# Editing a minibinder against proteasome assembly chaperone 3

The target was proteasome assembly chaperone 3 from Unionidae, the freshwater mussels, or possibly one domain of it. Its binding site combined largely hydrophobic strands with loops bearing both nonpolar and charged side chains.

Target sequence: MAAPKDLCDLSPSSFPVKNNRIAVEVNSHKTELVCCKFEDRIFCIVTQYQKLGMLVDVTRENVLEETDTATPSYSTRVLLGKDEPMTHVLAKTLVSKLDVHKPIILAMALKDTAPSSVKKLAEYLTQLVST

Starting binder, 90 residues: SKSYMLKFNMKNGKVYPFLDKNGSLKLIIELPDGTFIYLSKNGEKPKKISKSKLKKILPDEDEEEIDELYKELENESEEEVEKIVKEYFQ

The predicted pose of the binder on its target:
């Protein structure tokens, strides 16, 4: 190998897992979003200052599928980072519009946590996951 | 069977998502102090790995060495991982 493994990083086109990346600006905050779709779960990054931030495990609760009003609900668990109520609210909001049954590993590092901003980011994340 | 690994450089660490031979996500997270955290299964809490074991999987290893490292990690305490995480993100 002519270069170190990390410098010869697999490009998105050569990596066997479908992955997409976009950069957007919401309320003057540049935000990078990444989605990697693995067989068993989806790995997402949403970052506004190039930090890993908080790592949250998000799983869809299936117990409600047995009712006429089966509405998706999500269970969240902080894997890395400060486990506060706001952490769970932000994670659930970001994934709120996803229509996936796989668990999600979400890395989020937000400076702008206004509800309208987070909902806009959720829309971008949903578009990215759907691609 | 070779696996592929992505690397994301963050200001507070590095994230290495990679694909095992079964097509499953594995994550290695490098913290600023050189501690490595390994995540391999749905819902399973991250586990600390030694730096020497990580060197086996990054520069020279295939998926079989990563799986062997995971078996060794099963002996790490979940409480030790959570303590490390809290120290970094408080």
């Amino acid at each position: 190998m002519a270069a170190p493994k990390d410098l010869c990083d697999l490009s998105p086109s050569s990596f066997p897992v479908k992955n997409n990346r976009i950069a957007v600006e919401v309320n003057s905050h540049k935000t990078e979003l990444v989605c990697c779709k693995f067989e068993d779960r989806i790995f997402c990054i949403v970052t506004q200052y190039q930090k890993l931030g908080m790592l949250v495990d998000v799983t869809r609760e299936n117990v409600l599928e047995e009712t006429d009003t089966a509405t998706p609900s999500y269970s969240t668990r902080v894997l890395l980072g400060k486990d506060e109520p706001m952490t769970h609210v932000l994670a659930k909001t970001l994934v709120s519009k996803l229509d996936v049954h796989k668990p999600i590993i979400l890395a989020m590092a937000l400076k702008d946590t206004a509800p309208s901003s987070v909902k806009k980011l959720a829309e971008y994340l949903t578009q990215l996951v759907s691609t | 069977s070779k696996s592929y690994m992505l690397k994301f450089n963050m200001k507070n660490g590095k994230v290495y998502p990679f694909l095992d031979k079964n097509g499953s996500l594995k994550l290695i997270i490098e913290l600023p102090d050189g501690t490595f955290i390994y995540l391999s299964k749905n819902g399973e809490k991250p586990k600390k790995i030694s730096k020497s074991k990580l060197k086996k999987i990054l520069p020279d290893e295939d998926e079989e060495e990563i799986d062997e490292l995971y078996k060794e990690l099963e002996n790490e305490s979940e409480e030790e991982v959570e303590k490390i995480v809290k120290e970094y993100f408080q």

Every structure and effect described here was computed rather than measured. Each variant was built on and compared with the reference, meaning the best design up to that point.

## 1. L39F

Binder L39, in the third strand, packed against target L79. Replacing it with phenylalanine was predicted to diminish binding. The variant had no reliable placement on the target, and the rigid ring may have been too bulky for the leucine's space.

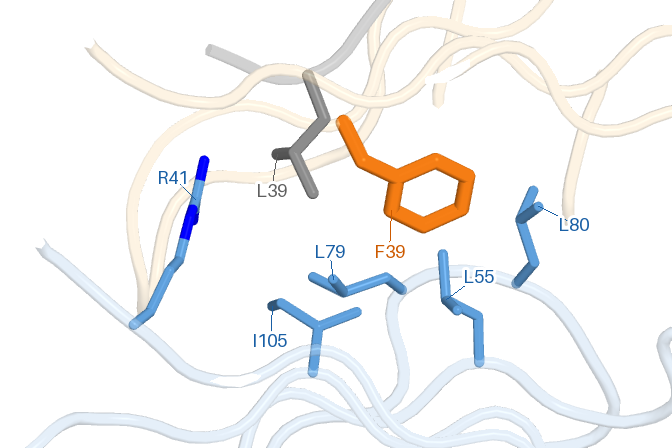
L39F overlaid on the reference pose, with the old side chain gray, the new one orange and target residues, including L79 and L80, blue. Dashes in these pictures mark polar contacts in a single prediction; the description keeps to bonds found in a majority of the models.

## 2. K45W

The binder's loop residue K45 only grazed target R77. With tryptophan there, the design underperformed in silico. Its pose was uncertain, and so faint an original contact offered little explanation.

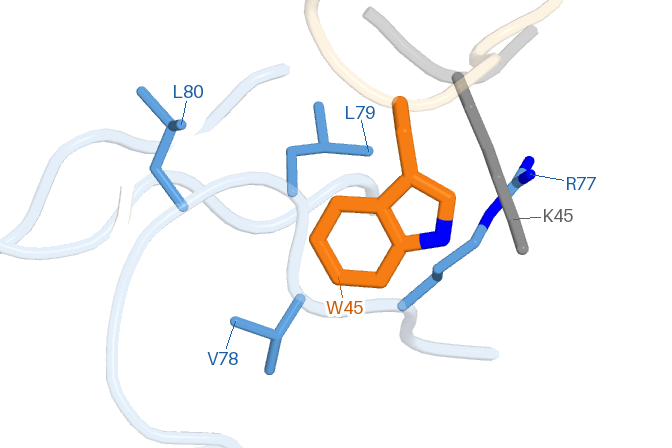
K45W near target R77, V78, L79 and L80.

## 3. M10F

M10 sat in the binder's N-terminal loop, against target I45, Q50, K51 and L52. The predicted effect of phenylalanine was positive, and this variant became the reference. F10 kept all those partners and added target T47. A flat, rigid ring probably filled this partly hydrophobic patch better than flexible methionine.

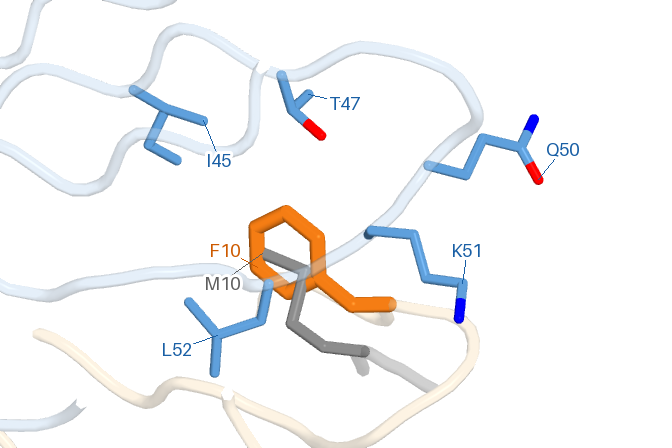
M10F among target I45, T47, Q50, K51 and L52.

## 4. N12Q, G43V and L58Y

These edits all fell in binder loops. N12 packed on target L52 and hydrogen-bonded to its backbone, G43 made backbone hydrogen bonds with target D57 and R77, and L58 brushed target L10.

Together, the edits were expected to hurt badly, and no dependable pose emerged. A longer amide could have misplaced the bond to L52, or valine could have strained the glycine's loop, but no edit could be singled out.

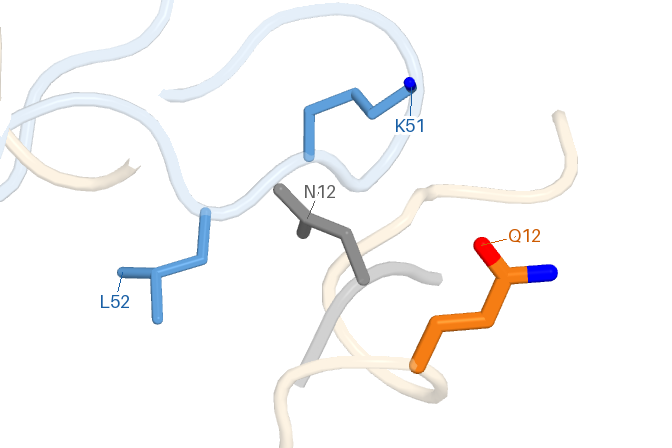
N12Q overlaid on the reference pose, beside target K51 and L52.

## 5. K41L

Binder K41, another loop residue, made only marginal contact with target R41. The leucine variant underperformed by a wide margin in silico. It lacked a trustworthy pose, and the contacts did not explain the size of the loss.

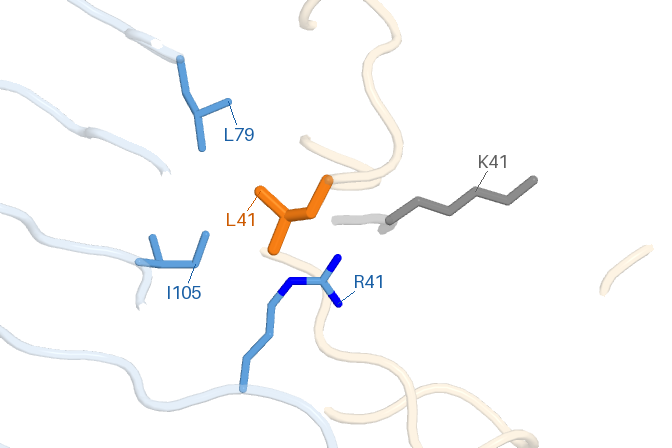
K41L near target R41, L79 and I105.

## 6. F18I

In the binder's first strand, F18 lightly touched target F15 and F38. Isoleucine was predicted to boost binding, so F18I joined M10F in the reference.

I18 itself merely skimmed target F38, but contacts appeared elsewhere. Binder L19 packed on target F15, while binder G23 and S40 made backbone hydrogen bonds with target E39 and R41, respectively. Beta-branched isoleucine suits strands and may have helped its neighbors settle against the target.

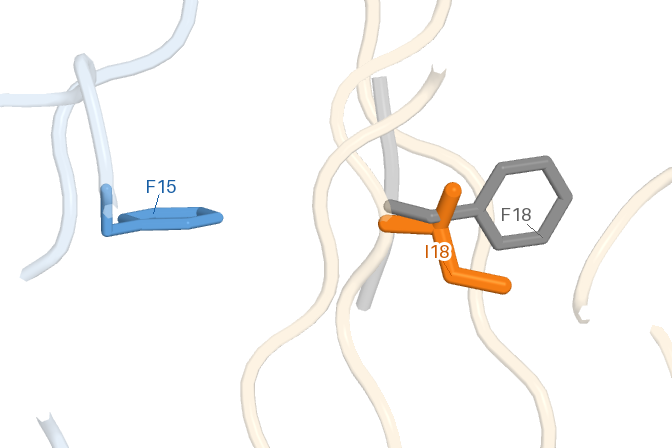
F18I beside target F15.

## 7. F10W

Binder F10 now rested against target L7, I45, T47, Q50, K51 and L52. Enlarging it to tryptophan had a strongly negative predicted effect.

W10 hydrogen-bonded to target E32 but lost L7 and L52. Binder K11 and N12 also lost their hydrogen bonds to the backbone of target Q50 and L52, and new packing by binder I29 and I37 did not compensate. The patch apparently had room for one ring, whereas two dislodged the adjoining loop.

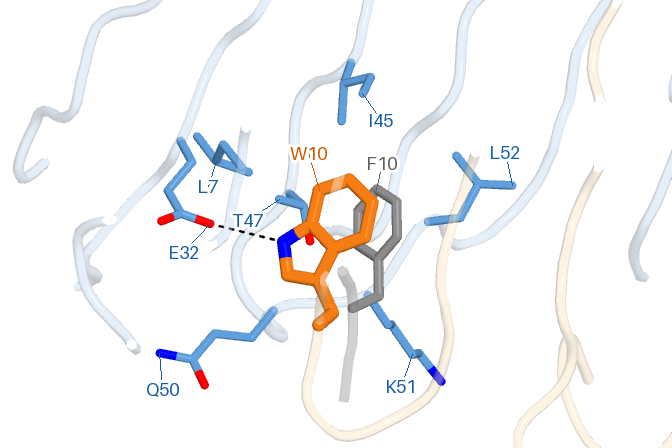
F10W with target E32, I45, T47 and the Q50–L52 loop.

## 8. F89I

Near the binder's C-terminus, F89 lay against target L52, G53, L80 and G81. Isoleucine left predicted binding about the same, and the reference stayed. I89 made no consistent target contact, suggesting that the ring's packing had contributed little.

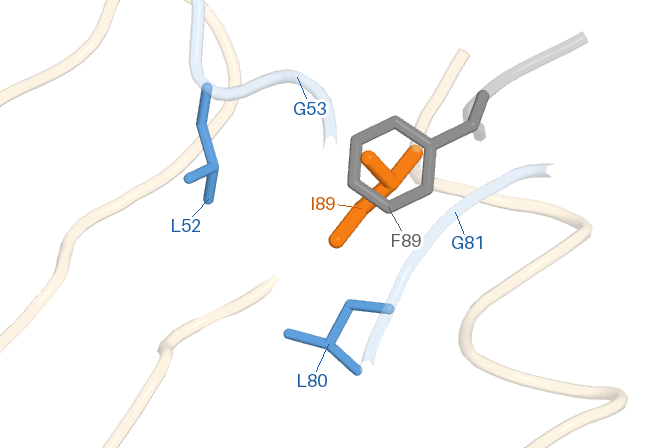
F89I near target L52, G53, L80 and G81.

## 9. K7L, N9E and N12D

In the binder's N-terminal loop, K7 and N9 formed backbone-to-backbone hydrogen bonds with target D9 and L7, respectively. Binder N12 still packed on and bonded to target L52. The three edits were predicted to diminish binding sharply.

The pose shifted. Binder L7 reached target N19, V34, C36 and F43, E9 had no stable partner, and D12 only packed on target K51. Binder Y4 lost target P16, and binder L6 lost target L10 and F15. Aspartate lacks asparagine's hydrogen-bond donor, which might have mattered, although the edits were not tested separately.

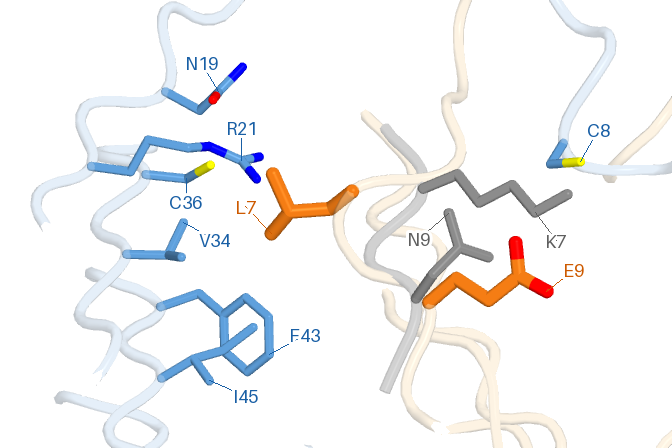
K7L and N9E, with the reference overlaid on the new pose near target N19, V34, C36 and F43.

## 10. P46G

The binder's loop residue P46 packed on target L79. Glycine was expected to hurt. G46 scarcely reached L79, while binder S40 lost its backbone hydrogen bond to target R41 and binder N42 lost target P103. Proline probably both supplied nonpolar surface and braced the loop.

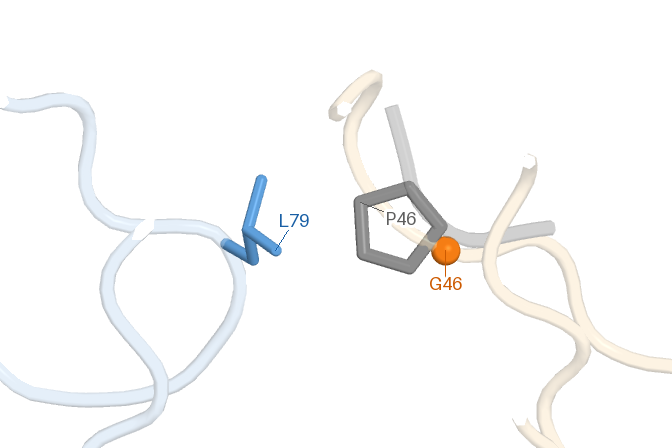
P46G beside target L79.

## 11. N22D, I37F and F89I

Binder N22, in a loop, grazed target E39, and binder I37, in the third strand, grazed target L80. Binder F89 still covered target L52, G53, L80 and G81. This combination outperformed the reference in silico, and all three edits were carried forward.

D22 and F37 touched their partners just as faintly, and I89 kept only target G81, so the contacts did not account for the gain. F89I alone had been neutral, which pointed to the other edits or a joint effect.

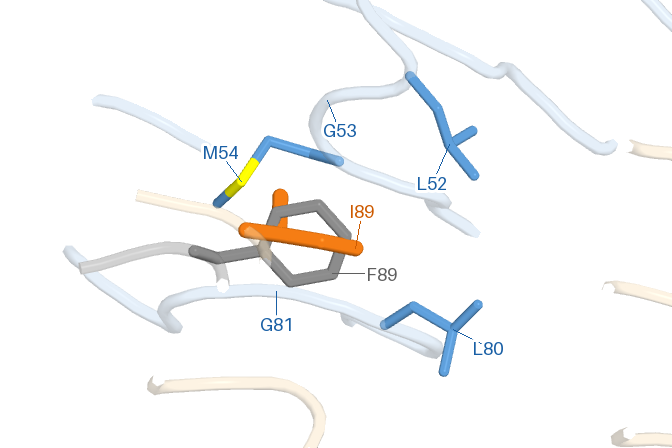
F89I near target L52, G53, M54, L80 and G81.

## 12. F36G

Binder F36, in the third strand, had no lasting contact with the target. The predicted effect of glycine was large and negative.

G36 made no lasting contact either, but the pose moved. Binder F10 lost target T47, binder N12 stopped packing on target L52, and binder L25 lost its backbone hydrogen bond to target R41. Swapping a large side chain for flexible glycine may have weakened the sheet supporting the interface.

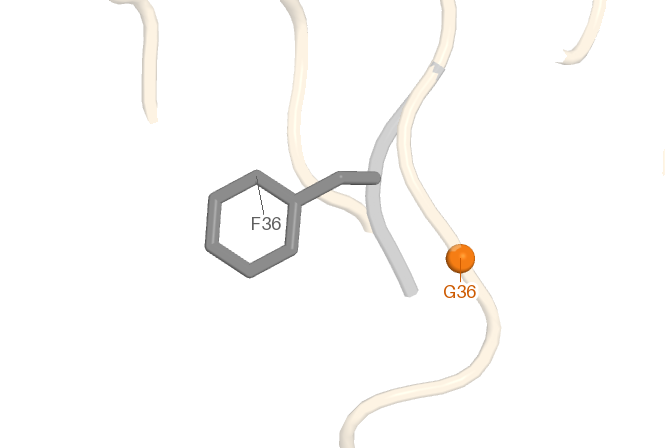
F36G, with the reference overlaid on the new pose and no target residue close enough to draw.

## 13. L19Q

From the binder's first strand, L19 contacted target F15, P16, V17 and F38. Glutamine was expected neither to help nor to hurt appreciably, and was not kept. Q19 retained only V17 and F38, perhaps enough because its methylene groups could still pack there.

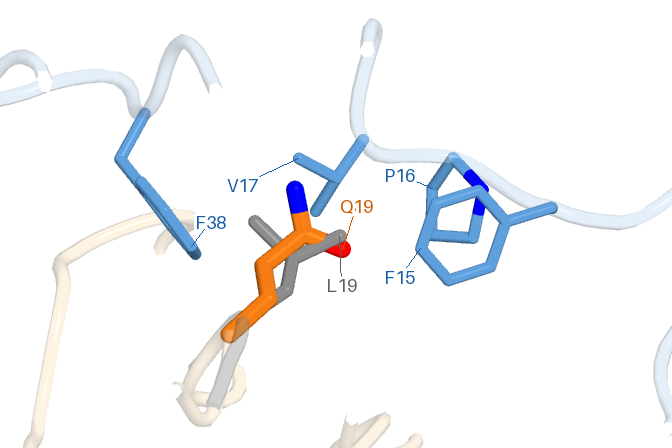
L19Q against target F15, P16, V17 and F38.

## 14. K86E

K86, in the binder's third helix, had no regular target partner. The charge reversal performed much like the reference in silico and was dropped. E86 also lacked steady contacts, which plausibly explained the tolerance.

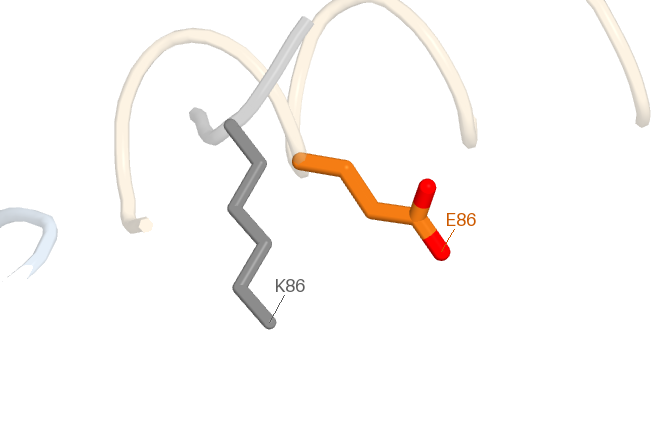
K86E, with the reference overlaid on the new pose and no target residue within drawing range.

## 15. E74K

Binder E74, in the second helix, likewise made no persistent target contact. Lysine was predicted to diminish binding. K74 found no partner either, and binder G43 even gained a backbone hydrogen bond to target D57, so the contacts left the decline unexplained.

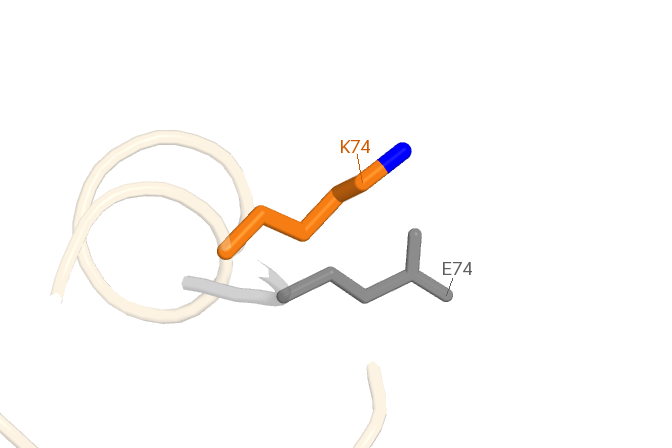
E74K, with the reference overlaid on the new pose and no target residue near enough to show.

## 16. P46A

In the binder's loop, P46 now packed on both target L79 and L80. The alanine variant underperformed in silico.

A46 only brushed those leucines. Binder K41 gained a backbone hydrogen bond to target R41, but binder L25 and S40 lost theirs, and binder N42 left target P103. Like glycine, alanine seemed unable to replace proline's packing and rigidity.

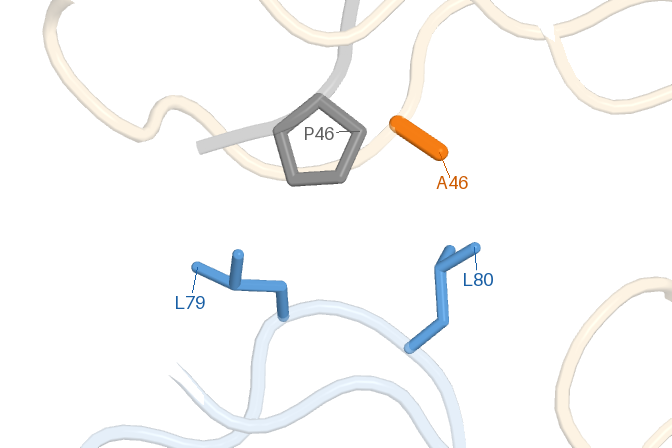
P46A beside target L79 and L80.

## What the target wants from a binder

The best design was variant 11, carrying M10F, F18I, N22D, I37F and F89I. It far outperformed the starting binder in silico, with a confidently predicted interface.

Final sequence: SKSYMLKFNFKNGKVYPILDKDGSLKLIIELPDGTFFYLSKNGEKPKKISKSKLKKILPDEDEEEIDELYKELENESEEEVEKIVKEYIQ

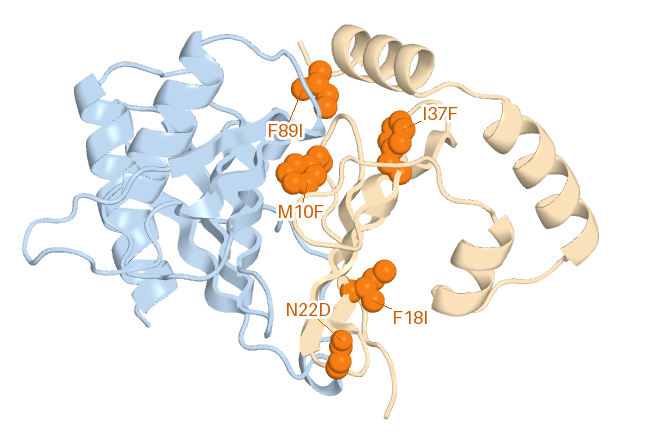
The final complex, with the target pale blue, the binder pale orange and side chains changed from the start as orange spheres.

The predictions favored hydrophobic coverage framed by backbone hydrogen bonds. Binder F8, V15, P17 and L27 gathered on target F43, while binder Y4 and L6 covered target F15, though none of these positions was varied. At binder position 10, phenylalanine suited the patch around target I45 and L52 better than methionine or tryptophan. Next door, binder K11 and N12 bonded to the backbone of target Q50 and L52.

Against target L79 and L80, the predictions preferred leucine at binder position 39 and proline at 46. Isoleucine was favored at binder position 18, while 19, 86 and 89 tolerated the substitutions tried.

The predictions argued against extra bulk at binder positions 39 and 45, tryptophan at 10, and smaller residues at 46. Both combinations that replaced binder N12 also fared badly. Finally, they favored keeping binder F36, K41 and E74, even though these had little or no contact with the target.